# Changes at a nanobody interface with a DUF3553 protein

The target is a DUF3553 domain-containing protein from Crateriforma, possibly represented here by just one domain.

Target sequence: MNSHVAPRHFSVGDRLVDPERPKWGTGVVVRDSSAARSPTVGQRLDVEWEHRGLTTVLTATRNLKPLDA

Starting nanobody: QVQLQESGGGLVQPGGSLRLSCAASGFVSPIRSMGWFRQAPGKEREFVAASSRSGGSTNYADSVKGRFTISTDNAKNTVYLQMNSLNSGDTAVYYCAASFFNIRYSPPESRWRYWGQGTQVTVSS

Computed backbone of the complex, before any changes:
């Protein structure tokens, strides 16, 4: 198991989904407020969801999946 | 993240025309829909018109169909509202709105994340 592998990286403007929250629809990354430390820690993202509004998510704790880049 | 700036409001006689503009700036690349709402004194804000960013999908409130036309200029990140055959019922503050998502029908205000400050349109008899 590659548990030390860095979580998937997203950039501001990327579209994504959270498979555990399908009713939220598509999300758009509007801000990356991650600390400038190690890329293996993951990101702290503000994501605007089509059906939920703005949330903060940690990529280390969420299996976010990209949509078309 | 997105700033919206309306312009083109003013005083006009009944039967006259005005063209409103709304320029988007900041992080504009995810915008997929832009639109117009209006609020008359003592009334709730109401939907006027919306367009996809490409201009291929438009929707209008029944009260403005045939008189108002929404259009877009993607190179300038700008949406327009051409208002013809104006009457006193069109007097309102007009607000530009934008969303990162496609809006397929007459959308509630809650679906629009970004808003301009508004521009006054006054139709005086």
């Amino acid at each position: 198991m590659n548990s030390h592998v860095a979580p998937r990286h997203f950039s501001v403007g990327d579209r994504l989904v959270d498979p555990e929250r399908p009713k939220w629809g598509t999300g758009v990354v509007v801000r990356d407020s991650s600390a400038a430390r190690s890329p293996t820690v993951g990101q702290r993202l503000d994501v605007e969801w089509e059906h939920r509004g703005l949330t903060t998510v940690l990529t280390a704790t969420r299996n976010l999946k990209p949509l078309d880049a | 993240q997105v700033q919206l700036q309306e312009s083109g409001g003013g005083l006009v006689q009944p039967g006259g025309s005005l063209r409103l503009s709304c320029a988007a700036s900041g992080f504009v690349s995810p915008i997929r829909s832009m639109g117009w709402f209006r609020q008359a004194p003592g009334k709730e804000r109401e939907f006027v018109a919306a367009s996809s960013r490409s201009g291929g999908s438009t929707n209008y409130a029944d009260s403005v169909k045939g008189r108002f036309t929404i259009s877009t200029d993607n190179a300038k990140n700008t949406v327009y509202l051409q208002m013809n055959s104006l009457n006193s019922g069109d007097t309102a503050v007009y607000y530009c709105a934008a969303s990162f998502f496609n809006i397929r029908y007459s959308p509630p205000e809650s679906r629009w994340r970004y808003w301009g400050q508004g521009t006054q349109v006054t139709v005086s008899s």

The site lies mostly on β-strands, where the target's hydrophobic Val28 and Val30 sit near the charged Arg15 and Glu48. Loop residues Thr26, Glu50 and His51 extend it. Both chains are numbered sequentially, without an antibody numbering scheme.

The starting binder, which is the first working design, engages this surface through two loops: CDR1 (Phe27, Pro30, Arg32) and CDR3 (Phe100, Phe101, Arg111, Arg113). All structures and binding effects are computed estimates that only experiments could confirm.

## p.Phe100Ile + p.Arg111Lys + p.Tyr114Gly

Computed binding goes down sharply with these CDR3 changes. In the working design, Phe100 rests against target Val28 and Val30, Arg111 meets target His51, and Tyr114 grazes target Glu48. The variant cannot be placed reliably, so its contacts are unknown, although removing two aromatic rings plausibly costs packing surface.

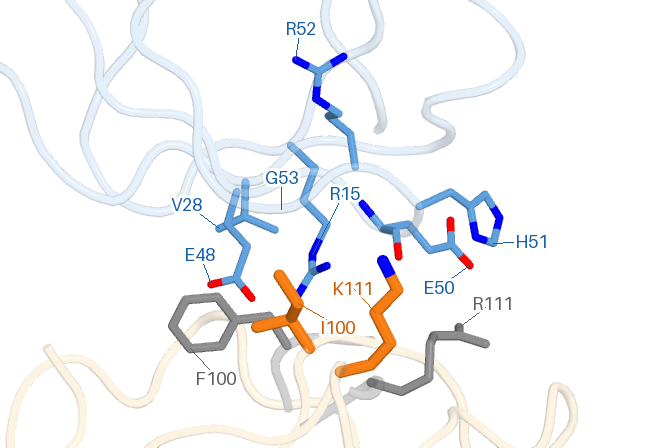
Binder p.Phe100Ile + p.Arg111Lys is overlaid on the earlier pose, with old side chains gray, new ones orange, and target residues, including Arg15, Val28 and His51, blue. Throughout, dashed lines are the polar contacts of just the one model drawn; some don't hold up in repeat predictions, and the text doesn't count them.

## p.Phe101Tyr + p.Arg113Lys

Predicted affinity is much lower, conservative as both CDR3 changes look. Binder Phe101 ordinarily lies against target Thr26, Val28, Glu48, Trp49 and Glu50, while Arg113 forms a salt bridge to that Glu48. No dependable binding mode emerges. The added hydroxyl may fit poorly, or lysine may be an inadequate substitute for arginine's broad guanidinium group.

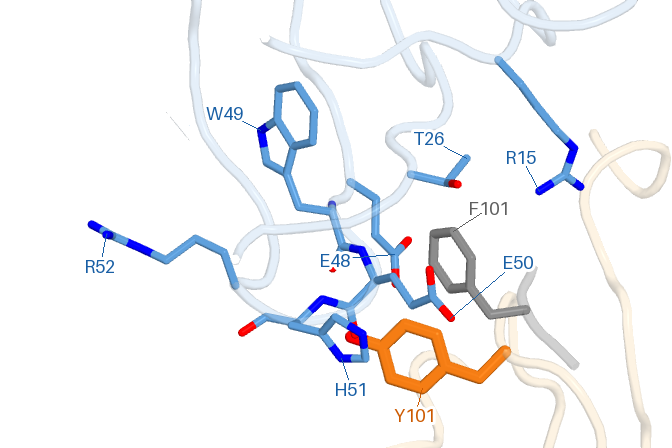
Binder p.Phe101Tyr is superimposed on the earlier pose beside target Thr26, Glu48, Trp49 and Glu50.

## p.Pro30Leu + p.Arg53Gln

This pair is predicted to be beneficial and enters the working design. In CDR1, Leu30 keeps proline's backbone hydrogen bond to target Arg15 and its contact with Val28, and also reaches Gly13. Position 53, in CDR2, has no stable target contact before or after. Fuller packing by leucine is a reasonable explanation, but the two effects are not separated.

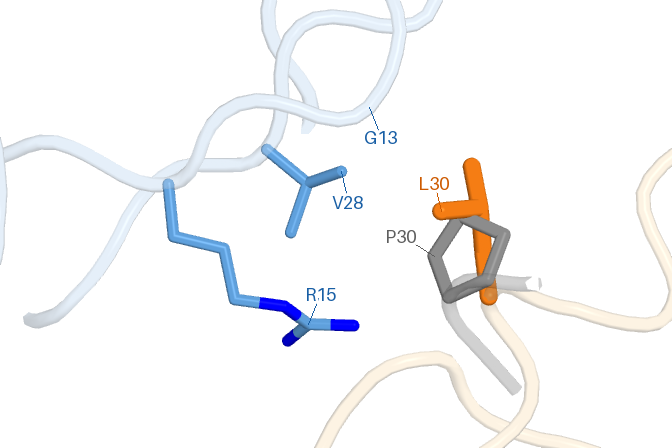
Binder p.Pro30Leu appears with target Gly13, Arg15 and Val28.

## p.Arg32Glu + p.Arg113Lys

The design is inferior by the score. Binder Arg32 touches target Arg15 despite their like charges, so a charge reversal might seem attractive, yet Glu32 makes no lasting contact. Lys113 still touches target Glu48 but lacks the salt bridge. Complementary charges evidently do not guarantee an ion pair.

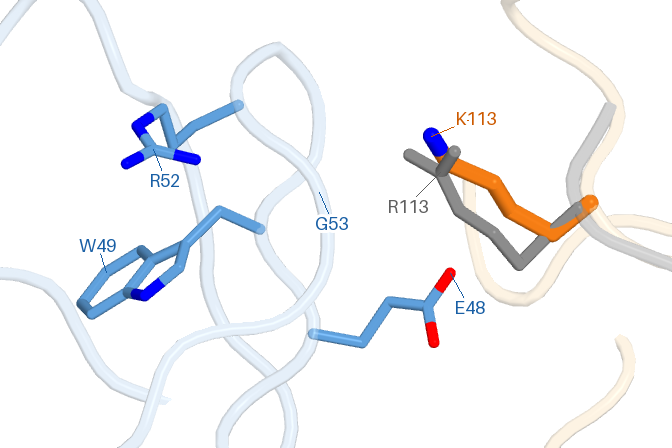
Binder p.Arg113Lys is shown near target Glu48, Trp49, Arg52 and Gly53.

## p.Phe100Trp + p.Tyr114Met

These CDR3 changes give lower predicted affinity. In the working design, Phe100 fits against target Val28, Val30 and Glu48, and Tyr114 donates a hydrogen bond to that glutamate. The variant's placement is uncertain. Tryptophan may be too bulky here, and methionine has no hydroxyl to offer the carboxylate.

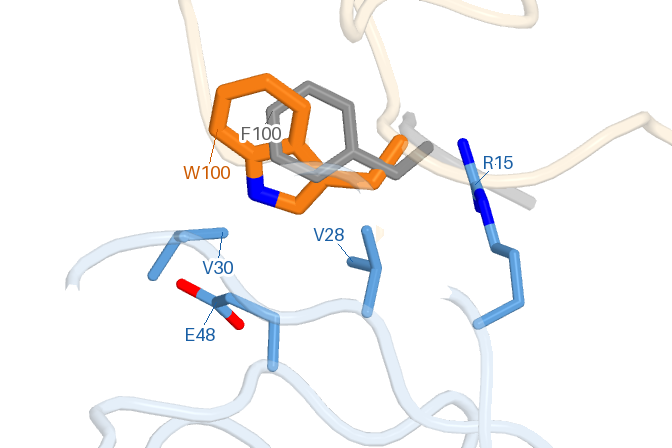
Binder p.Phe100Trp is drawn with target Arg15, Val28, Val30 and Glu48.

## p.Leu30Ser + p.Arg111Tyr

The combination is predicted to be strongly deleterious. Beforehand, binder Leu30 covers target Gly13 and Val28, while Arg111 only brushes target Glu50 and His51. The new contacts cannot be assigned with confidence. Small, polar serine probably gives up hydrophobic packing, though the tyrosine may also contribute.

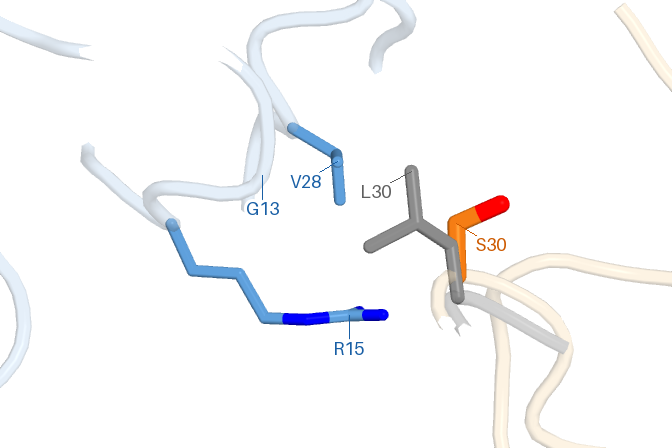
Binder p.Leu30Ser is laid over the earlier pose next to target Gly13, Arg15 and Val28.

## p.Phe27Leu + p.Tyr105Arg

Computed binding goes up, and both changes are carried forward. Where binder Phe27 only skims target Val12 and Val30, Leu27 settles against Val30, suggesting that a branched aliphatic chain suits this edge of the hydrophobic patch. Position 105 in CDR3 makes no persistent contact in either form, but an indirect effect remains possible.

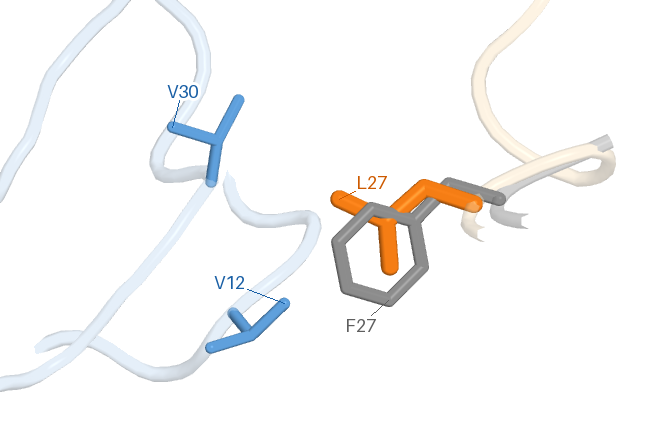
Binder p.Phe27Leu appears beside target Val12 and Val30.

## p.Phe101Ala + p.Tyr114Trp

By the score, this design is far inferior. Alanine removes the binder ring that spans target Thr26, Val28 and Glu48 through Glu50, and tryptophan removes the tyrosine hydroxyl available to target Glu48. Either loss could explain why no reliable complex is modelled.

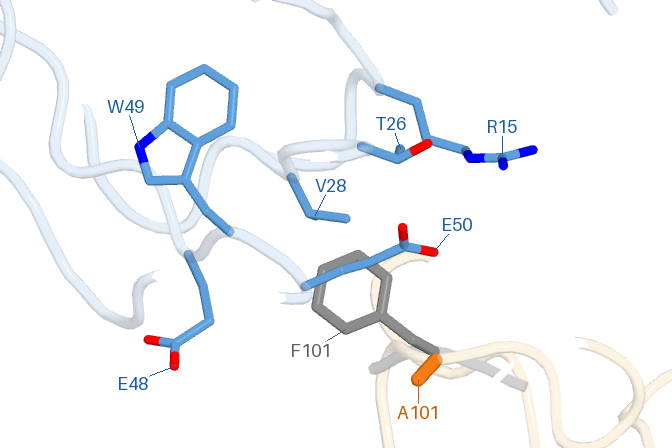
Binder p.Phe101Ala is shown with target Thr26, Val28, Glu48, Trp49 and Glu50.

## p.Arg32Lys + p.Phe100Leu + p.Arg111Asp

Predicted affinity is lower with these three changes. Binder Lys32 and Asp111 make much the same contacts as the arginines they replace. Leu100 retains the backbone hydrogen bond to target Arg15 but no longer reaches Val30. Packing also lapses between binder Leu30 and target Val28, and between binder Tyr114 and target Glu48, suggesting a generally looser fit.

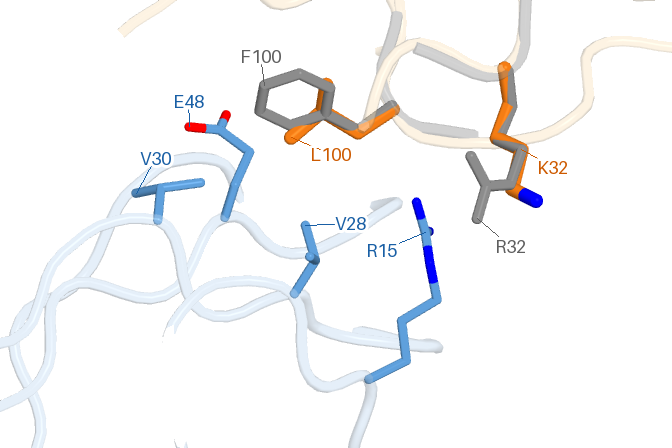
Binder p.Arg32Lys + p.Phe100Leu is drawn near target Arg15, Val28, Val30 and Glu48.

## p.Met34Trp + p.Arg104Lys + p.Pro108Asp

This set is superior by the score and becomes part of the working design. Position 34 in CDR1 and positions 104 and 108 in CDR3 have no steady hold on the target before or after. Elsewhere, binder Arg113 loses its packing against target Glu48 but keeps the salt bridge. The contacts do not explain the gain.

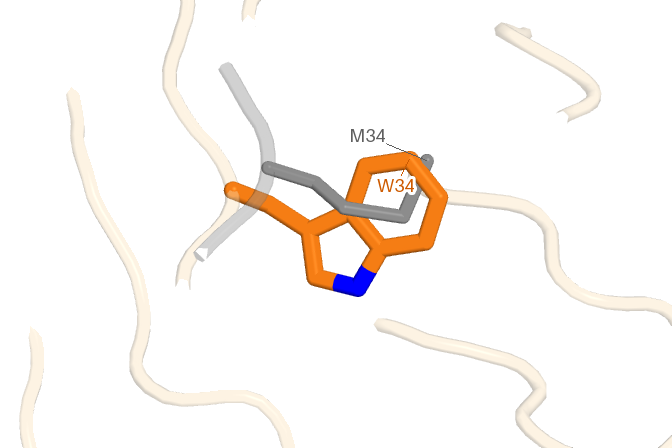
Binder p.Met34Trp is shown with no target residue close enough to draw.

## p.Leu27Arg + p.Arg113Tyr

Computed binding goes down. Binder Arg27 stays against target Val30 and adds a hydrogen bond to its backbone. Tyr113 touches target Glu48 and Gly53 and bonds to the backbone of Trp49, Glu50 and Gly53, but the salt bridge is gone. The new hydrogen bonds, which must displace water, may not make up for the lost charge pairing.

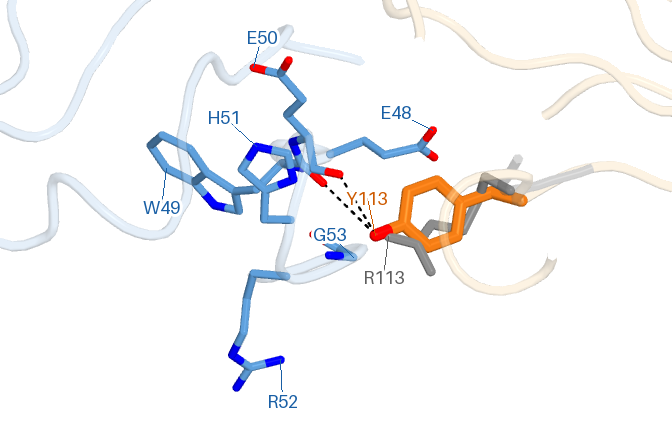
Binder p.Arg113Tyr appears alongside target Glu48 through Gly53.

## p.Leu27Phe + p.Phe100Trp + p.Arg113Asn

Together these changes are predicted to be highly deleterious. They enlarge two binder side chains that meet target Val30 and remove the charge paired with target Glu48. As in the earlier design containing Trp100, the binder finds no convincing placement. Crowding is plausible, but the loss cannot be assigned to one change.

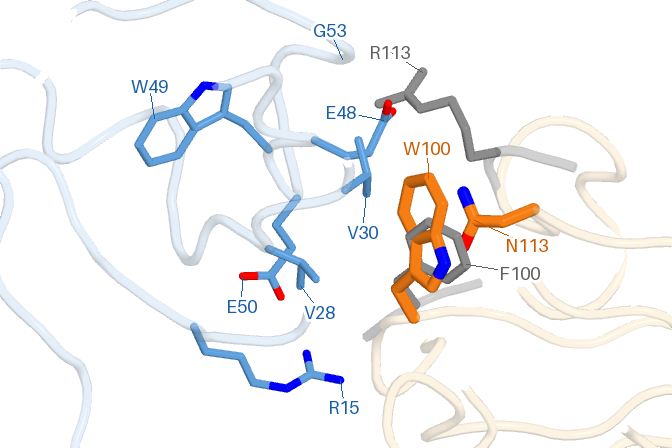
Binder p.Phe100Trp + p.Arg113Asn is shown with target Arg15, Val28, Val30 and Glu48.

## p.Leu30Ile + p.Arg32Leu + p.Phe101Trp

The result is lower predicted affinity. Binder Ile30 preserves leucine's contacts and touches target Gly13, while Leu32 meets target Arg15 without a like charge. Trp101 forms hydrogen bonds with target Thr26 but leaves Gly27 and Val28. Binder Arg113 gains bonds to the backbone of target Trp49 and Glu50, whereas Phe100 loses target Val30. Covering the valines may matter more than adding polar contacts.

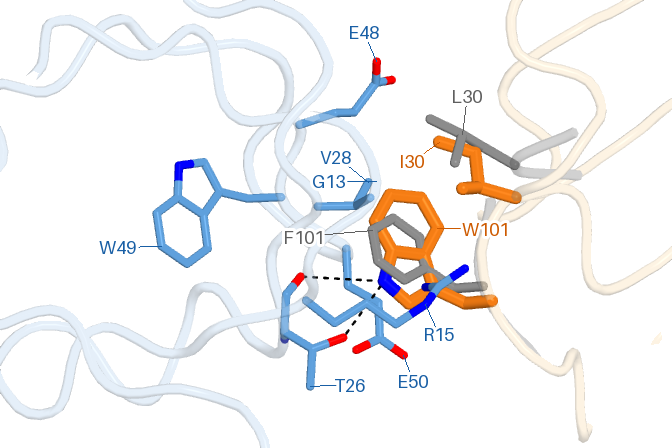
Binder p.Leu30Ile + p.Phe101Trp is drawn with target Gly13, Thr26, Val28 and Glu48 through Glu50.

## p.Leu27Phe + p.Asp108Leu

Computed binding goes down steeply. The restored Phe27 contacts target Val12 instead of Val30, and Leu108, like the aspartate, has no stable target contact. Binder Arg111 loses a hydrogen bond to target His51, although Arg113 regains packing on target Glu48. This agrees with a preference for Leu27, but replacing Asp108 could also disturb CDR3.

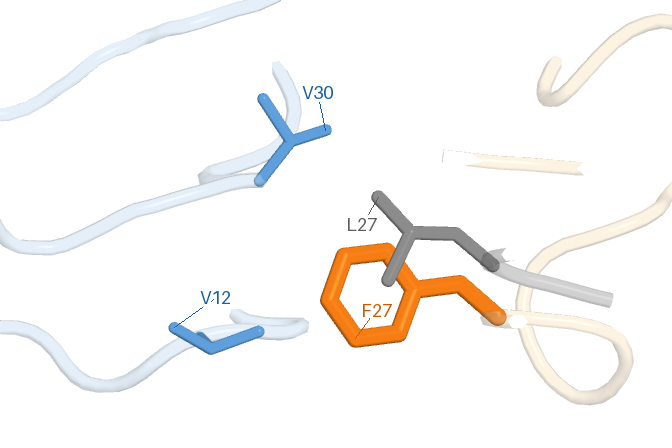
Binder p.Leu27Phe is shown beside target Val12 and Val30.

## p.Arg32Lys + p.Phe100Ser

This design is markedly inferior by the score. Binder Lys32 stays against target Arg15, and Ser100 keeps its backbone bond to that residue but none of the ring's packing. Binder Leu27, Leu30 and Arg111 also lose their respective interactions with target Val30, Val28 and His51. The phenyl ring appears to help seat its neighbours, though Lys32 occurs in both designs that loosen with a smaller residue 100.

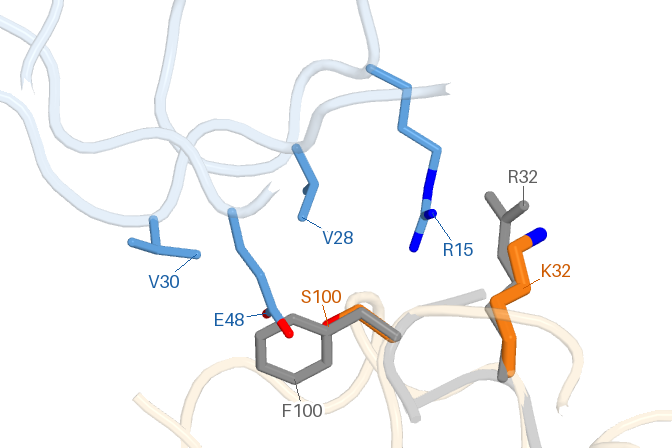
Binder p.Arg32Lys + p.Phe100Ser appears with target Arg15, Val28, Val30 and Glu48.

## p.Leu30Gln + p.Tyr114Trp

The pair is predicted to be deleterious. Binder Gln30 adds hydrogen bonds to target Gly13 and Arg15, while Trp114 touches target Glu48 without tyrosine's hydrogen bond. Binder Phe100 loses target Val30, and Phe101 loses target Glu48. The polar gains in CDR1 seem insufficient to offset a poorer CDR3 fit.

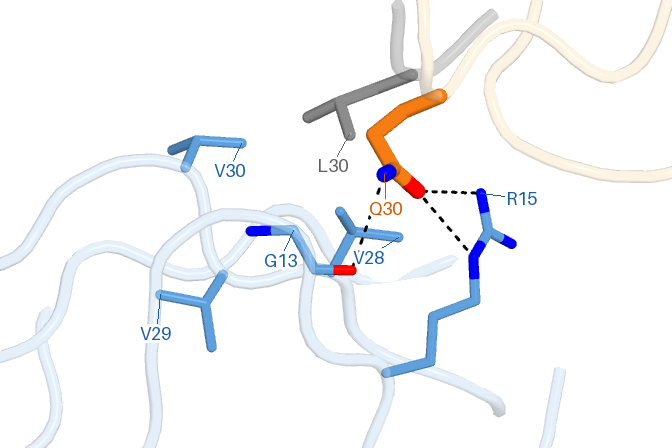
Binder p.Leu30Gln is drawn near target Gly13, Arg15 and Val28 through Val30.

## p.Phe27Leu + p.Pro30Leu + p.Met34Trp + p.Arg53Gln + p.Arg104Lys + p.Tyr105Arg + p.Pro108Asp

The best design overall carries these seven changes. Its predicted affinity is much higher than that of the starting nanobody, and its interface is modelled with moderate confidence.

Final sequence: QVQLQESGGGLVQPGGSLRLSCAASGLVSLIRSWGWFRQAPGKEREFVAASSQSGGSTNYADSVKGRFTISTDNAKNTVYLQMNSLNSGDTAVYYCAASFFNIKRSPDESRWRYWGQGTQVTVSS

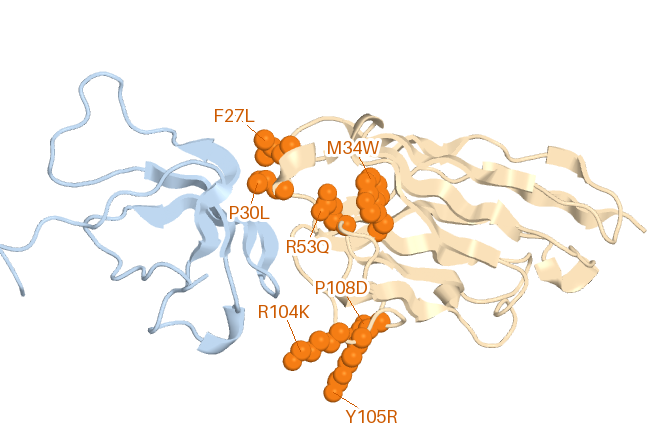
The whole final complex shows the target in pale blue and the binder in pale orange, with side chains that differ from the start as orange spheres.

## What the target asks of a binder

Because every design combines changes, preferences at single positions are inferences. The predictions favor phenylalanine at binder positions 100 and 101, covering the surface around target Val28 and Val30, with leucines at 27 and 30 extending that hydrophobic cover. The backbones of binder residues 30 and 100 hold target Arg15. Target Glu48 is best served by a salt bridge from Arg113 and a hydrogen bond from Tyr114, while binder Arg111 bonds to target His51. Binder Arg32 is tolerated beside target Arg15, and no design replacing it raises computed binding.

The predictions argue against shrinking, enlarging or hydroxylating the central rings, against replacing the partners of target Glu48, and against trading packing on the valines for extra hydrogen bonds. They also favor retaining Trp34, Lys104 and Asp108 as a group, even though these binder residues make no steady contact with the target.